Mutating a minibinder against a cyanobacterial acyl carrier protein

The binder covers a mostly helical surface of acyl carrier protein from Cyanophyceae. A valine, an alanine, a glycine and a proline form a nonpolar patch, bordered by a serine, a tyrosine and several acidic side chains.

Target sequence: MSQVEILMEKIMTAEAISDKKGHEDLPSKADIQAWIVDYLADLLEIDADEIDVTVPFDGYGLDSAVAVGMTGDLEDWLGQPLDPTLLYDYPTVESFAHHLAKEFEVTA

Starting binder, 80 residues: SIDAEILDLLLRAVRNGGDAEALREIAELILRNDGNDEFLDEVRGMTTARDVMEFLRDYFRYENGDRVFLYIVDWWLRQQ

Modelled complex:
């Protein structure tokens, strides 16, 4: 694999000092996960209790357009830019929320 | 309209840093898919990734209106 992919992985894991500062009131993993679950439940017209956070987004029949649209709406809620390609690395509600929460904990 | 295959190509190109030739080819695919042949000559003359993405930003903002493609293009441009 290319050195570009290795560098991107290092940035995305957020174990290094992150420059994602500027969010005063950072949401927890649970906050992010609840937001996404509610978003998907509304989109799919099912109860939030029916969302399994370990199922990949495409397992719900969501195409890339819907997933990227969700990421954009999440960006608006968080008040920070989000990389729309994160879904390739973190394709479930749990993994996506976990990654974002880890990023914010490093910058706090 | 959104074509999932073209969107996936754009996402992969952006994930890999945005090679100018790859982005130009994707822009041409978008234009042909939309039936907007009037912009093809302009896009074919572009030599930098930034030129292509600035064209696509304006295209999605003013011509096509697809907010998913626009989000990706705007995000990439902000990272430059």
């Amino acid at each position: 694999m290319s050195q570009v992919e290795i560098l991107m992985e290092k940035i995305m894991t957020a174990e290094a000092i992150s420059d994602k500062k500027g969010h005063e009131d950072l949401p927890s993993k649970a906050d992010i996960q609840a937001w996404i679950v509610d978003y998907l439940a509304d989109l799919l017209e099912i109860d939030a209790d029916e969302i399994d956070v370990t199922v990949p987004f495409d397992g719900y029949g969501l195409d890339s357009a819907v997933a990227v649209g969700m990421t954009g709406d999440l960006e608006d809620w968080l008040g920070q830019p989000l990389d729309p390609t994160l879904l390739y690395d973190y394709p479930t509600v749990e993994s996506f929320a976990h990654h974002l929460a880890k990023e914010f904990e490093v910058t706090a | 309209s959104i074509d999932a295959e073209i969107l996936d190509l754009l996402l992969r190109a952006v994930r890999n840093g945005g090679d100018a030739e790859a982005l130009r080819e994707i822009a041409e695919l978008i234009l042909r898919n939309d039936g907007n042949d009037e912009f093809l000559d302009e896009v074919r003359g572009m030599t930098t990734a930034r030129d292509v993405m600035e064209f696509l930003r304006d295209y999605f903002r003013y011509e096509n209106g697809d907010r998913v493609f626009l989000y990706i293009v705007d995000w990439w441009l902000r990272q430059q």

All structures and outcomes here are computed predictions, with no laboratory measurement behind them.

At the start, binder helix 1 places Leu7 against target Ser64 and Ala65, and Leu11 against target Val68, Pro84 and Tyr88. Its Asp8 hydrogen-bonds to target Tyr88, and its Arg15 pairs with target Asp89. Binder helix 5 covers the nonpolar patch with its own Val68, Tyr71, Ile72 and Trp75, while its Arg67 and Arg78 form salt bridges with target Asp73 and Glu75. Each design mutates the best design so far and is compared with it.

Design 1. Taken on its own, V68A appears binding-neutral in the prediction. Binder Val68, on helix 5, touches target Ala65 and Val68, and alanine keeps only the latter contact. Meanwhile, binder Ala4 reaches target Asp63 and binder Leu7 reaches target Val68, perhaps offsetting the loss. The starting binder remains the best design so far.

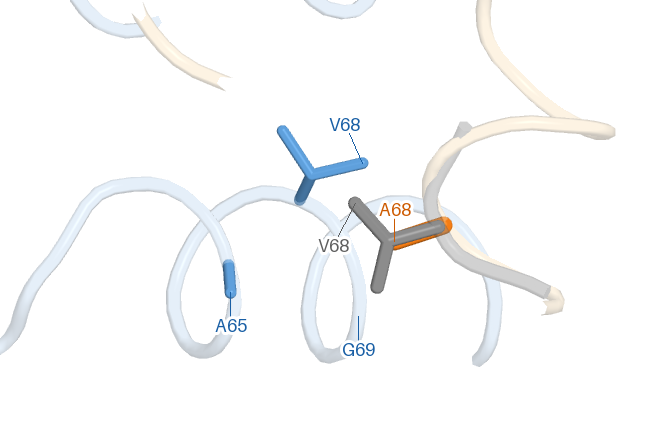
V68A near target Ala65, Val68 and Gly69, with the old side chain gray, the new one orange and target residues blue. Here and below, any dashes link polar atoms that lie close in one sampled model; only those that persist from model to model count as bonds in the text.

Design 2. The D8L substitution sharply reduces predicted affinity for the target. Leucine cannot make the side-chain hydrogen bond that binder Asp8 offers target Tyr88, and the binder is no longer placed reliably. A polar contact may be needed at this point on helix 1. Asp8 stays.

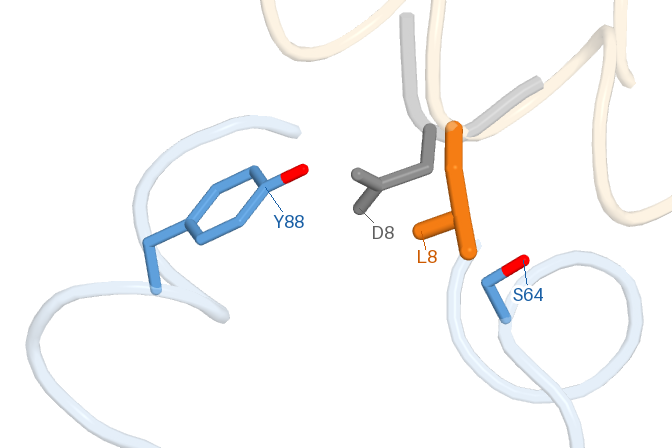
D8L beside target Ser64 and Tyr88.

Design 3. Given D3R/V68A/Y71V, binding is expected to improve. Binder Val71 keeps the tyrosine's contacts with target Val68, Gly72 and Pro84, but gives up Thr71 and the hydrogen bonds to Glu75 and the Leu82 backbone. Binder Ala68 touches target Ala65 and Val68, and binder Arg3 grazes Ala65, where the aspartate had no stable partner. Smaller side chains may seat helix 5 better, and arginine may suit an acidic target, but no single mutation can be credited. All three are carried forward.

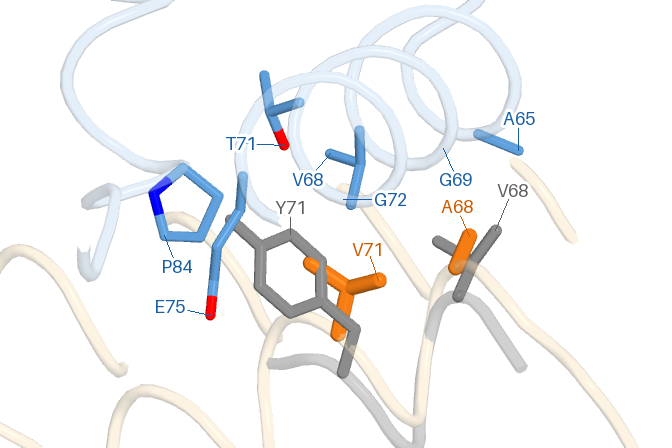
Y71V and V68A facing target Ala65, Val68, Gly72, Glu75 and Pro84.

Design 4. For this binder, D19E/N36H/V52I is modelled as binding-neutral. Binder positions 19 and 36 lie in loops and position 52 in helix 4. None engages the target steadily before or after, which probably explains the result. The mutations are not kept.

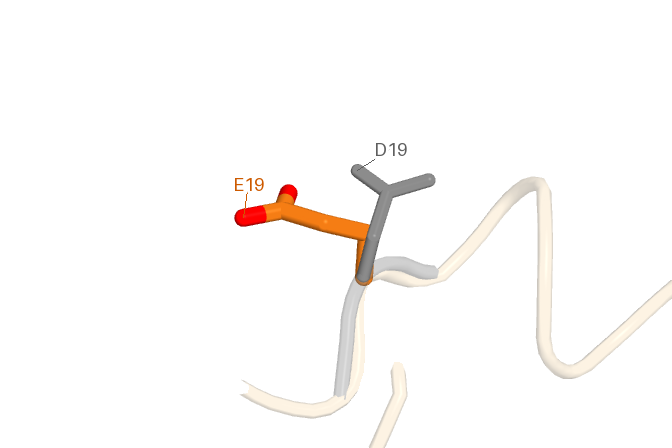
D19E, with no target residue near enough to draw.

Design 5. Taken on its own, D19E appears to leave predicted binding about the same. The binder's loop residue keeps its charge, gains one methylene and still has no lasting target contact. Design 3 remains the best design so far.

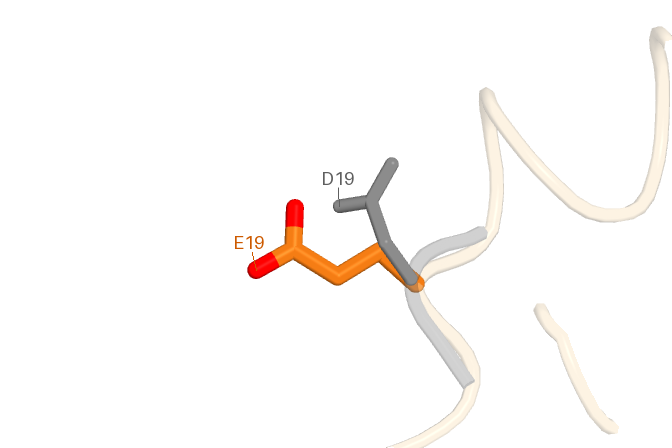
D19E as a single mutation, with no target residue in range.

Design 6. The L7N substitution greatly enhances predicted affinity. Binder Leu7 lies against target Ser64, Ala65 and Val68, whereas asparagine keeps Ala65 and hydrogen-bonds to Ser64. Nearby, binder Asp8 trades a hydrogen bond to that serine for simple packing, binder Leu11 regains target Val68 (a contact lost in design 3), and binder Arg12 adds a backbone hydrogen bond with target Tyr88. A short amide plausibly suits this polar border better than a hydrocarbon does. L7N is carried forward.

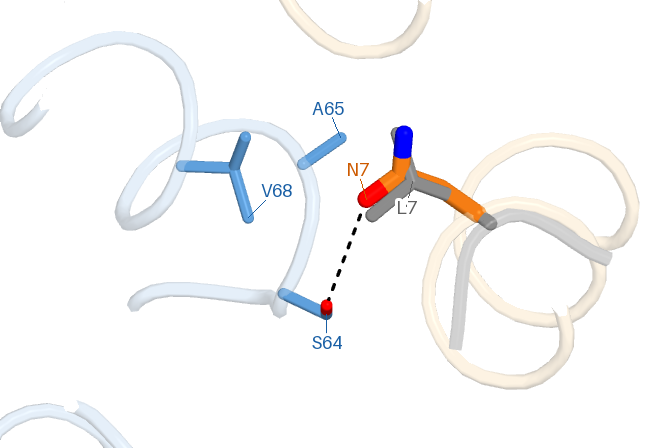
L7N next to target Ser64, Ala65 and Val68.

Design 7. Given V71S, binding is expected to be much diminished. Binder Val71 rests on target Val68, Gly72 and Pro84, while serine only brushes the first two. Binder Arg12 and Arg67 also lose backbone hydrogen bonds with target Tyr88 and Gly72. Serine seems too small and polar to cover the nonpolar patch, and valine is retained.

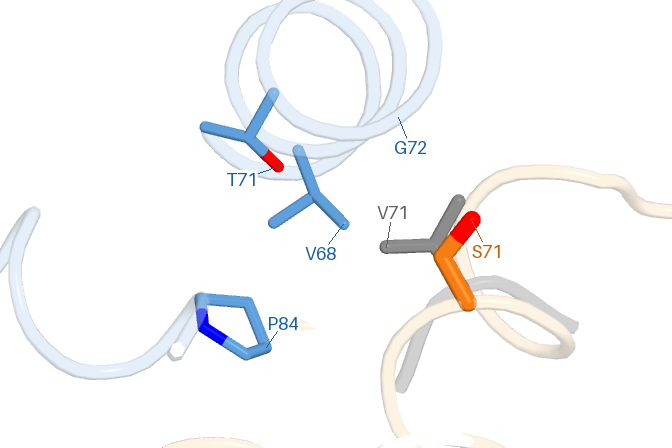
V71S opposite target Val68, Thr71, Gly72 and Pro84.

Design 8. For this binder, I2E/L11Y/V71F severely hinders modelled binding. Beforehand, binder Ile2 has no steady partner, while Leu11 and Val71 both meet target Val68 and Pro84. The variant yields no trustworthy complex, so its contacts cannot be read. Two aromatic rings may crowd the interface, although the three effects cannot be separated. None is kept.

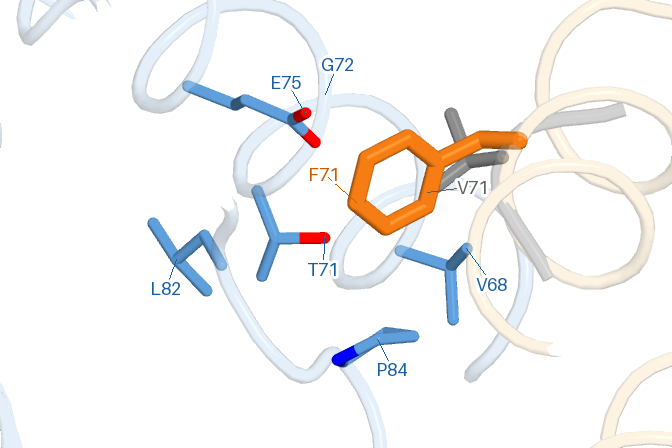
V71F overlaid on the earlier design's pose, near target Val68, Thr71, Gly72, Glu75, Leu82 and Pro84.

Design 9. Taken on its own, R15M appears to strongly disfavor binding in the prediction. Like binder Arg15, methionine lies against target Thr85 and Tyr88, but it lacks the salt bridge to Asp89 and the hydrogen bond to the Thr85 backbone. Further along helix 1, binder Asn7 loses its bond to target Ser64. Packing alone is apparently not enough here, and Arg15 stays.

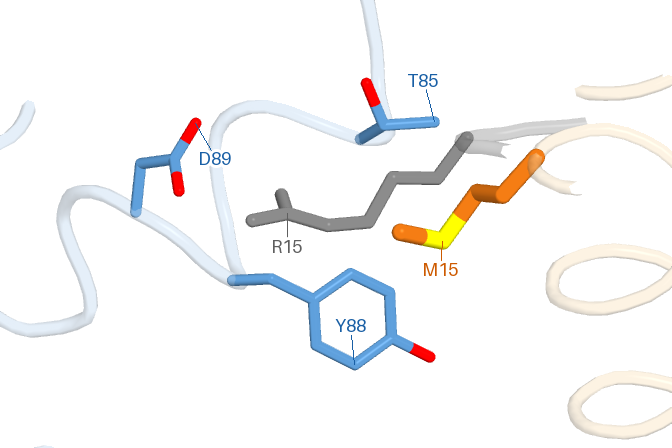
R15M beside target Thr85, Tyr88 and Asp89.

Design 10. The D8W substitution greatly reduces computed affinity. Tryptophan touches target Ser64, Leu87 and Tyr88, but the hydrogen bonds between binder Asp8 and Tyr88 disappear, as does the one between binder Asn7 and Ser64. Together with D8L, this suggests that nonpolar bulk cannot replace the aspartate's polar contacts. The mutation is dropped.

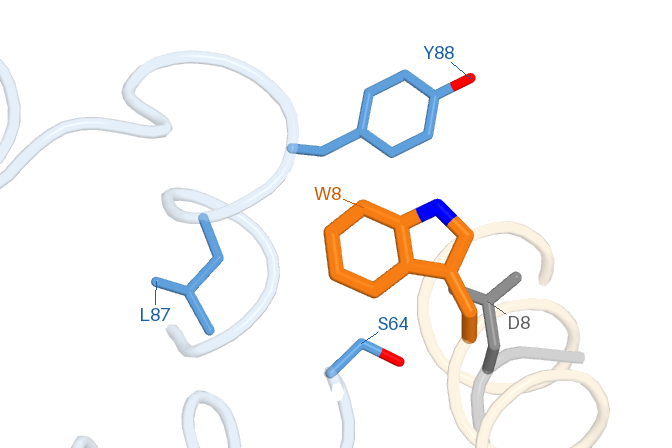
D8W among target Ser64, Leu87 and Tyr88.

Design 11. Given A4Y, much weaker binding is expected. Binder Ala4 touches target Asp63, and tyrosine adds Ala65. Binder Trp75 gains contacts too, but Asn7, Asp8 and Arg12 on helix 1 each lose a hydrogen bond with target Ser64 or Tyr88. The ring may nudge this helix out of position. Ala4 stays.

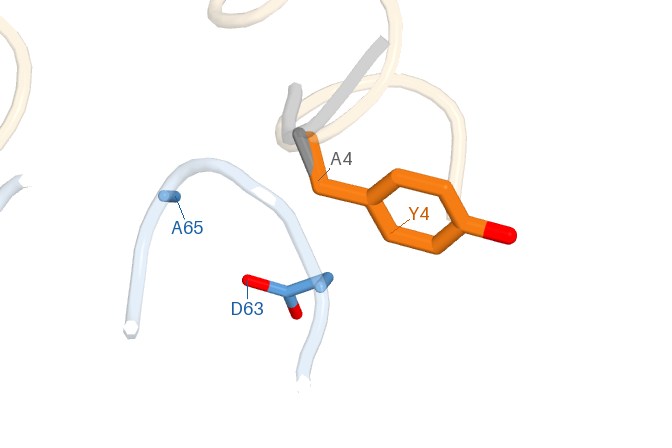
A4Y near target Asp63 and Ala65.

Design 12. For this binder, L11Q is predicted to hinder binding severely. Binder Leu11 sits among target Val68, Pro84, Thr85 and Tyr88, and with glutamine no dependable binding arrangement emerges. Burying an amide in these largely nonpolar surroundings is probably costly. Design 6 remains the best design so far.

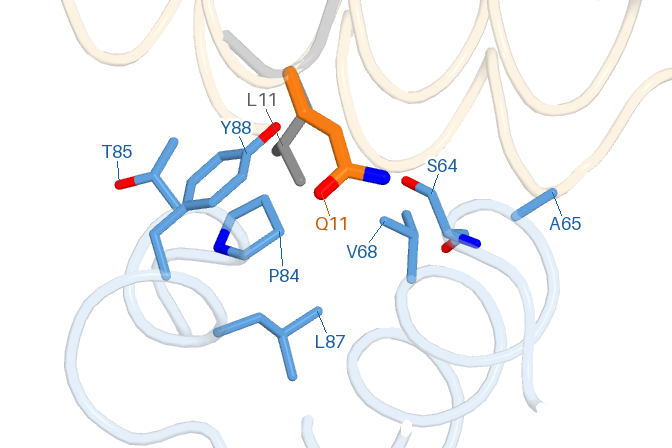
L11Q superimposed on the earlier design's pose, with target Val68, Pro84, Thr85 and Tyr88 among its neighbors.

Design 13. Taken on its own, I26V appears to favor binding in the model. This residue of binder helix 2 has no steady target contact in either form, and binder Leu11 and Ala68 both lose touch with target Val68. The contacts do not explain the gain, though a shift in the binder's internal packing is possible. I26V is carried forward.

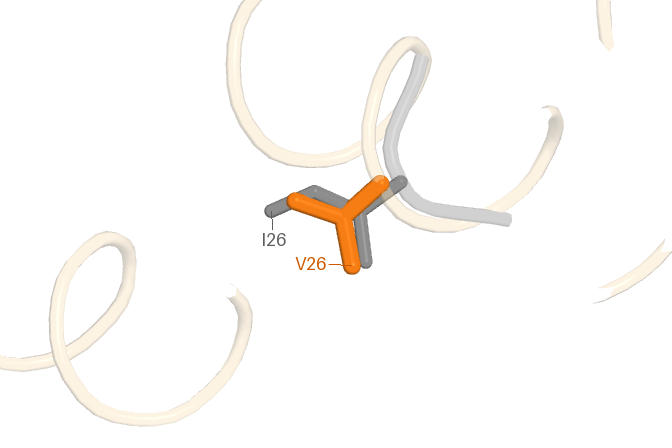
I26V, with no target residue close enough to show.

Design 14. The L11K substitution sharply reduces predicted affinity. Binder Leu11 now contacts target Pro84, Thr85 and Tyr88, and lysine leaves the binder's placement uncertain. As with glutamine, the likely problem is a polar group in a sheltered site, even though the target carries the opposite charge. Leucine is retained.

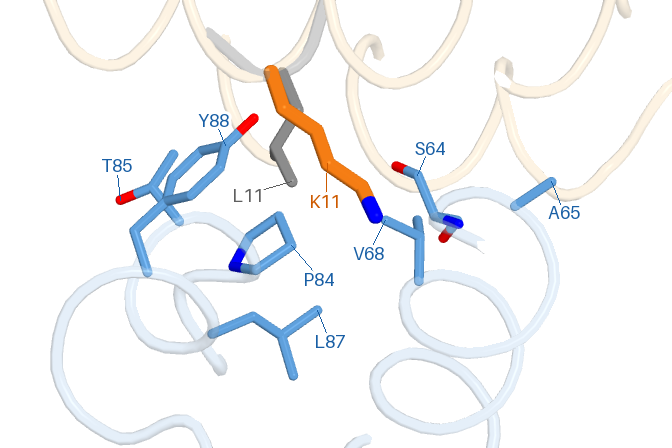
L11K overlaid on the earlier design's pose, near target Val68, Pro84, Thr85 and Tyr88.

Design 15. Given R15E, binding is expected to be greatly diminished. Binder Arg15 lies along target Thr85 and Tyr88 and pairs with Asp89, while glutamate gives no reliable complex. Repulsion from that aspartate is plausible, and the result with neutral methionine also points to a need for positive charge. The mutation is dropped.

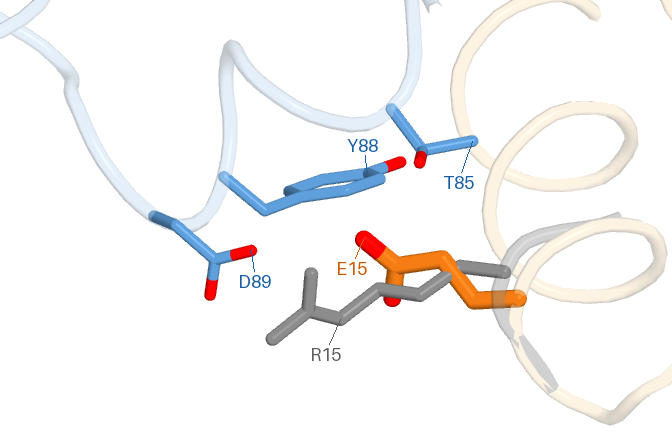
R15E superimposed on the earlier design's pose, beside target Thr85, Tyr88 and Asp89.

Design 16. For this binder, R78N strongly hinders computed binding. Binder Arg78, on helix 5, forms a salt bridge with target Glu75, whereas asparagine finds no lasting partner, probably because it is short and uncharged. Binder Leu11 recovers target Val68, but binder Arg12 loses its backbone hydrogen bond with target Tyr88. Arg78 stays.

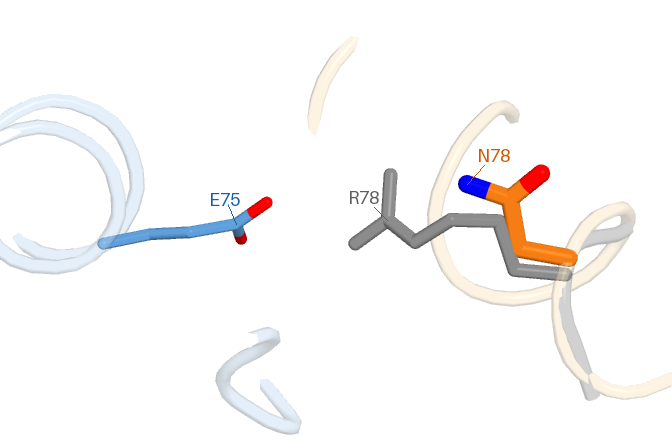
R78N opposite target Glu75.

The best overall is design 13, which carries D3R/L7N/I26V/V68A/Y71V. It is predicted to bind far better than the starting binder, and its interface is modelled with confidence.

Final sequence: SIRAEINDLLLRAVRNGGDAEALREVAELILRNDGNDEFLDEVRGMTTARDVMEFLRDYFRYENGDRAFLVIVDWWLRQQ

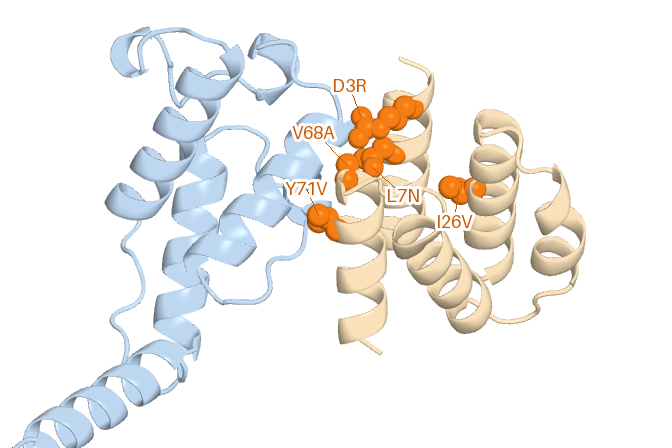
The whole final complex, with the target pale blue, the binder pale orange and side chains that differ from the start as orange spheres.

The predictions favor a compact nonpolar center: leucine at binder position 11 against target Pro84, Thr85 and Tyr88, and valine at binder position 71 over target Val68, Gly72 and Pro84. Binder Ile72 and Trp75 extend this cover, though neither is tested by mutation. Away from the interface, valine is preferred to isoleucine at binder position 26, for reasons that remain unclear.

Around the center, the predictions favor a small residue at binder position 4 and short hydrogen-bonding side chains at 7 and 8: asparagine for target Ser64 and aspartate for target Tyr88. The acidic rim calls for long, positive side chains, with binder Arg15 meeting target Asp89, binder Arg78 meeting target Glu75, and the untested binder Arg67 meeting target Asp73 and Asp76. In the binder, the predictions argue against polar residues at 11 or 71, bulk at 4, nonpolar replacements at 8, and loss of positive charge at 15 or 78.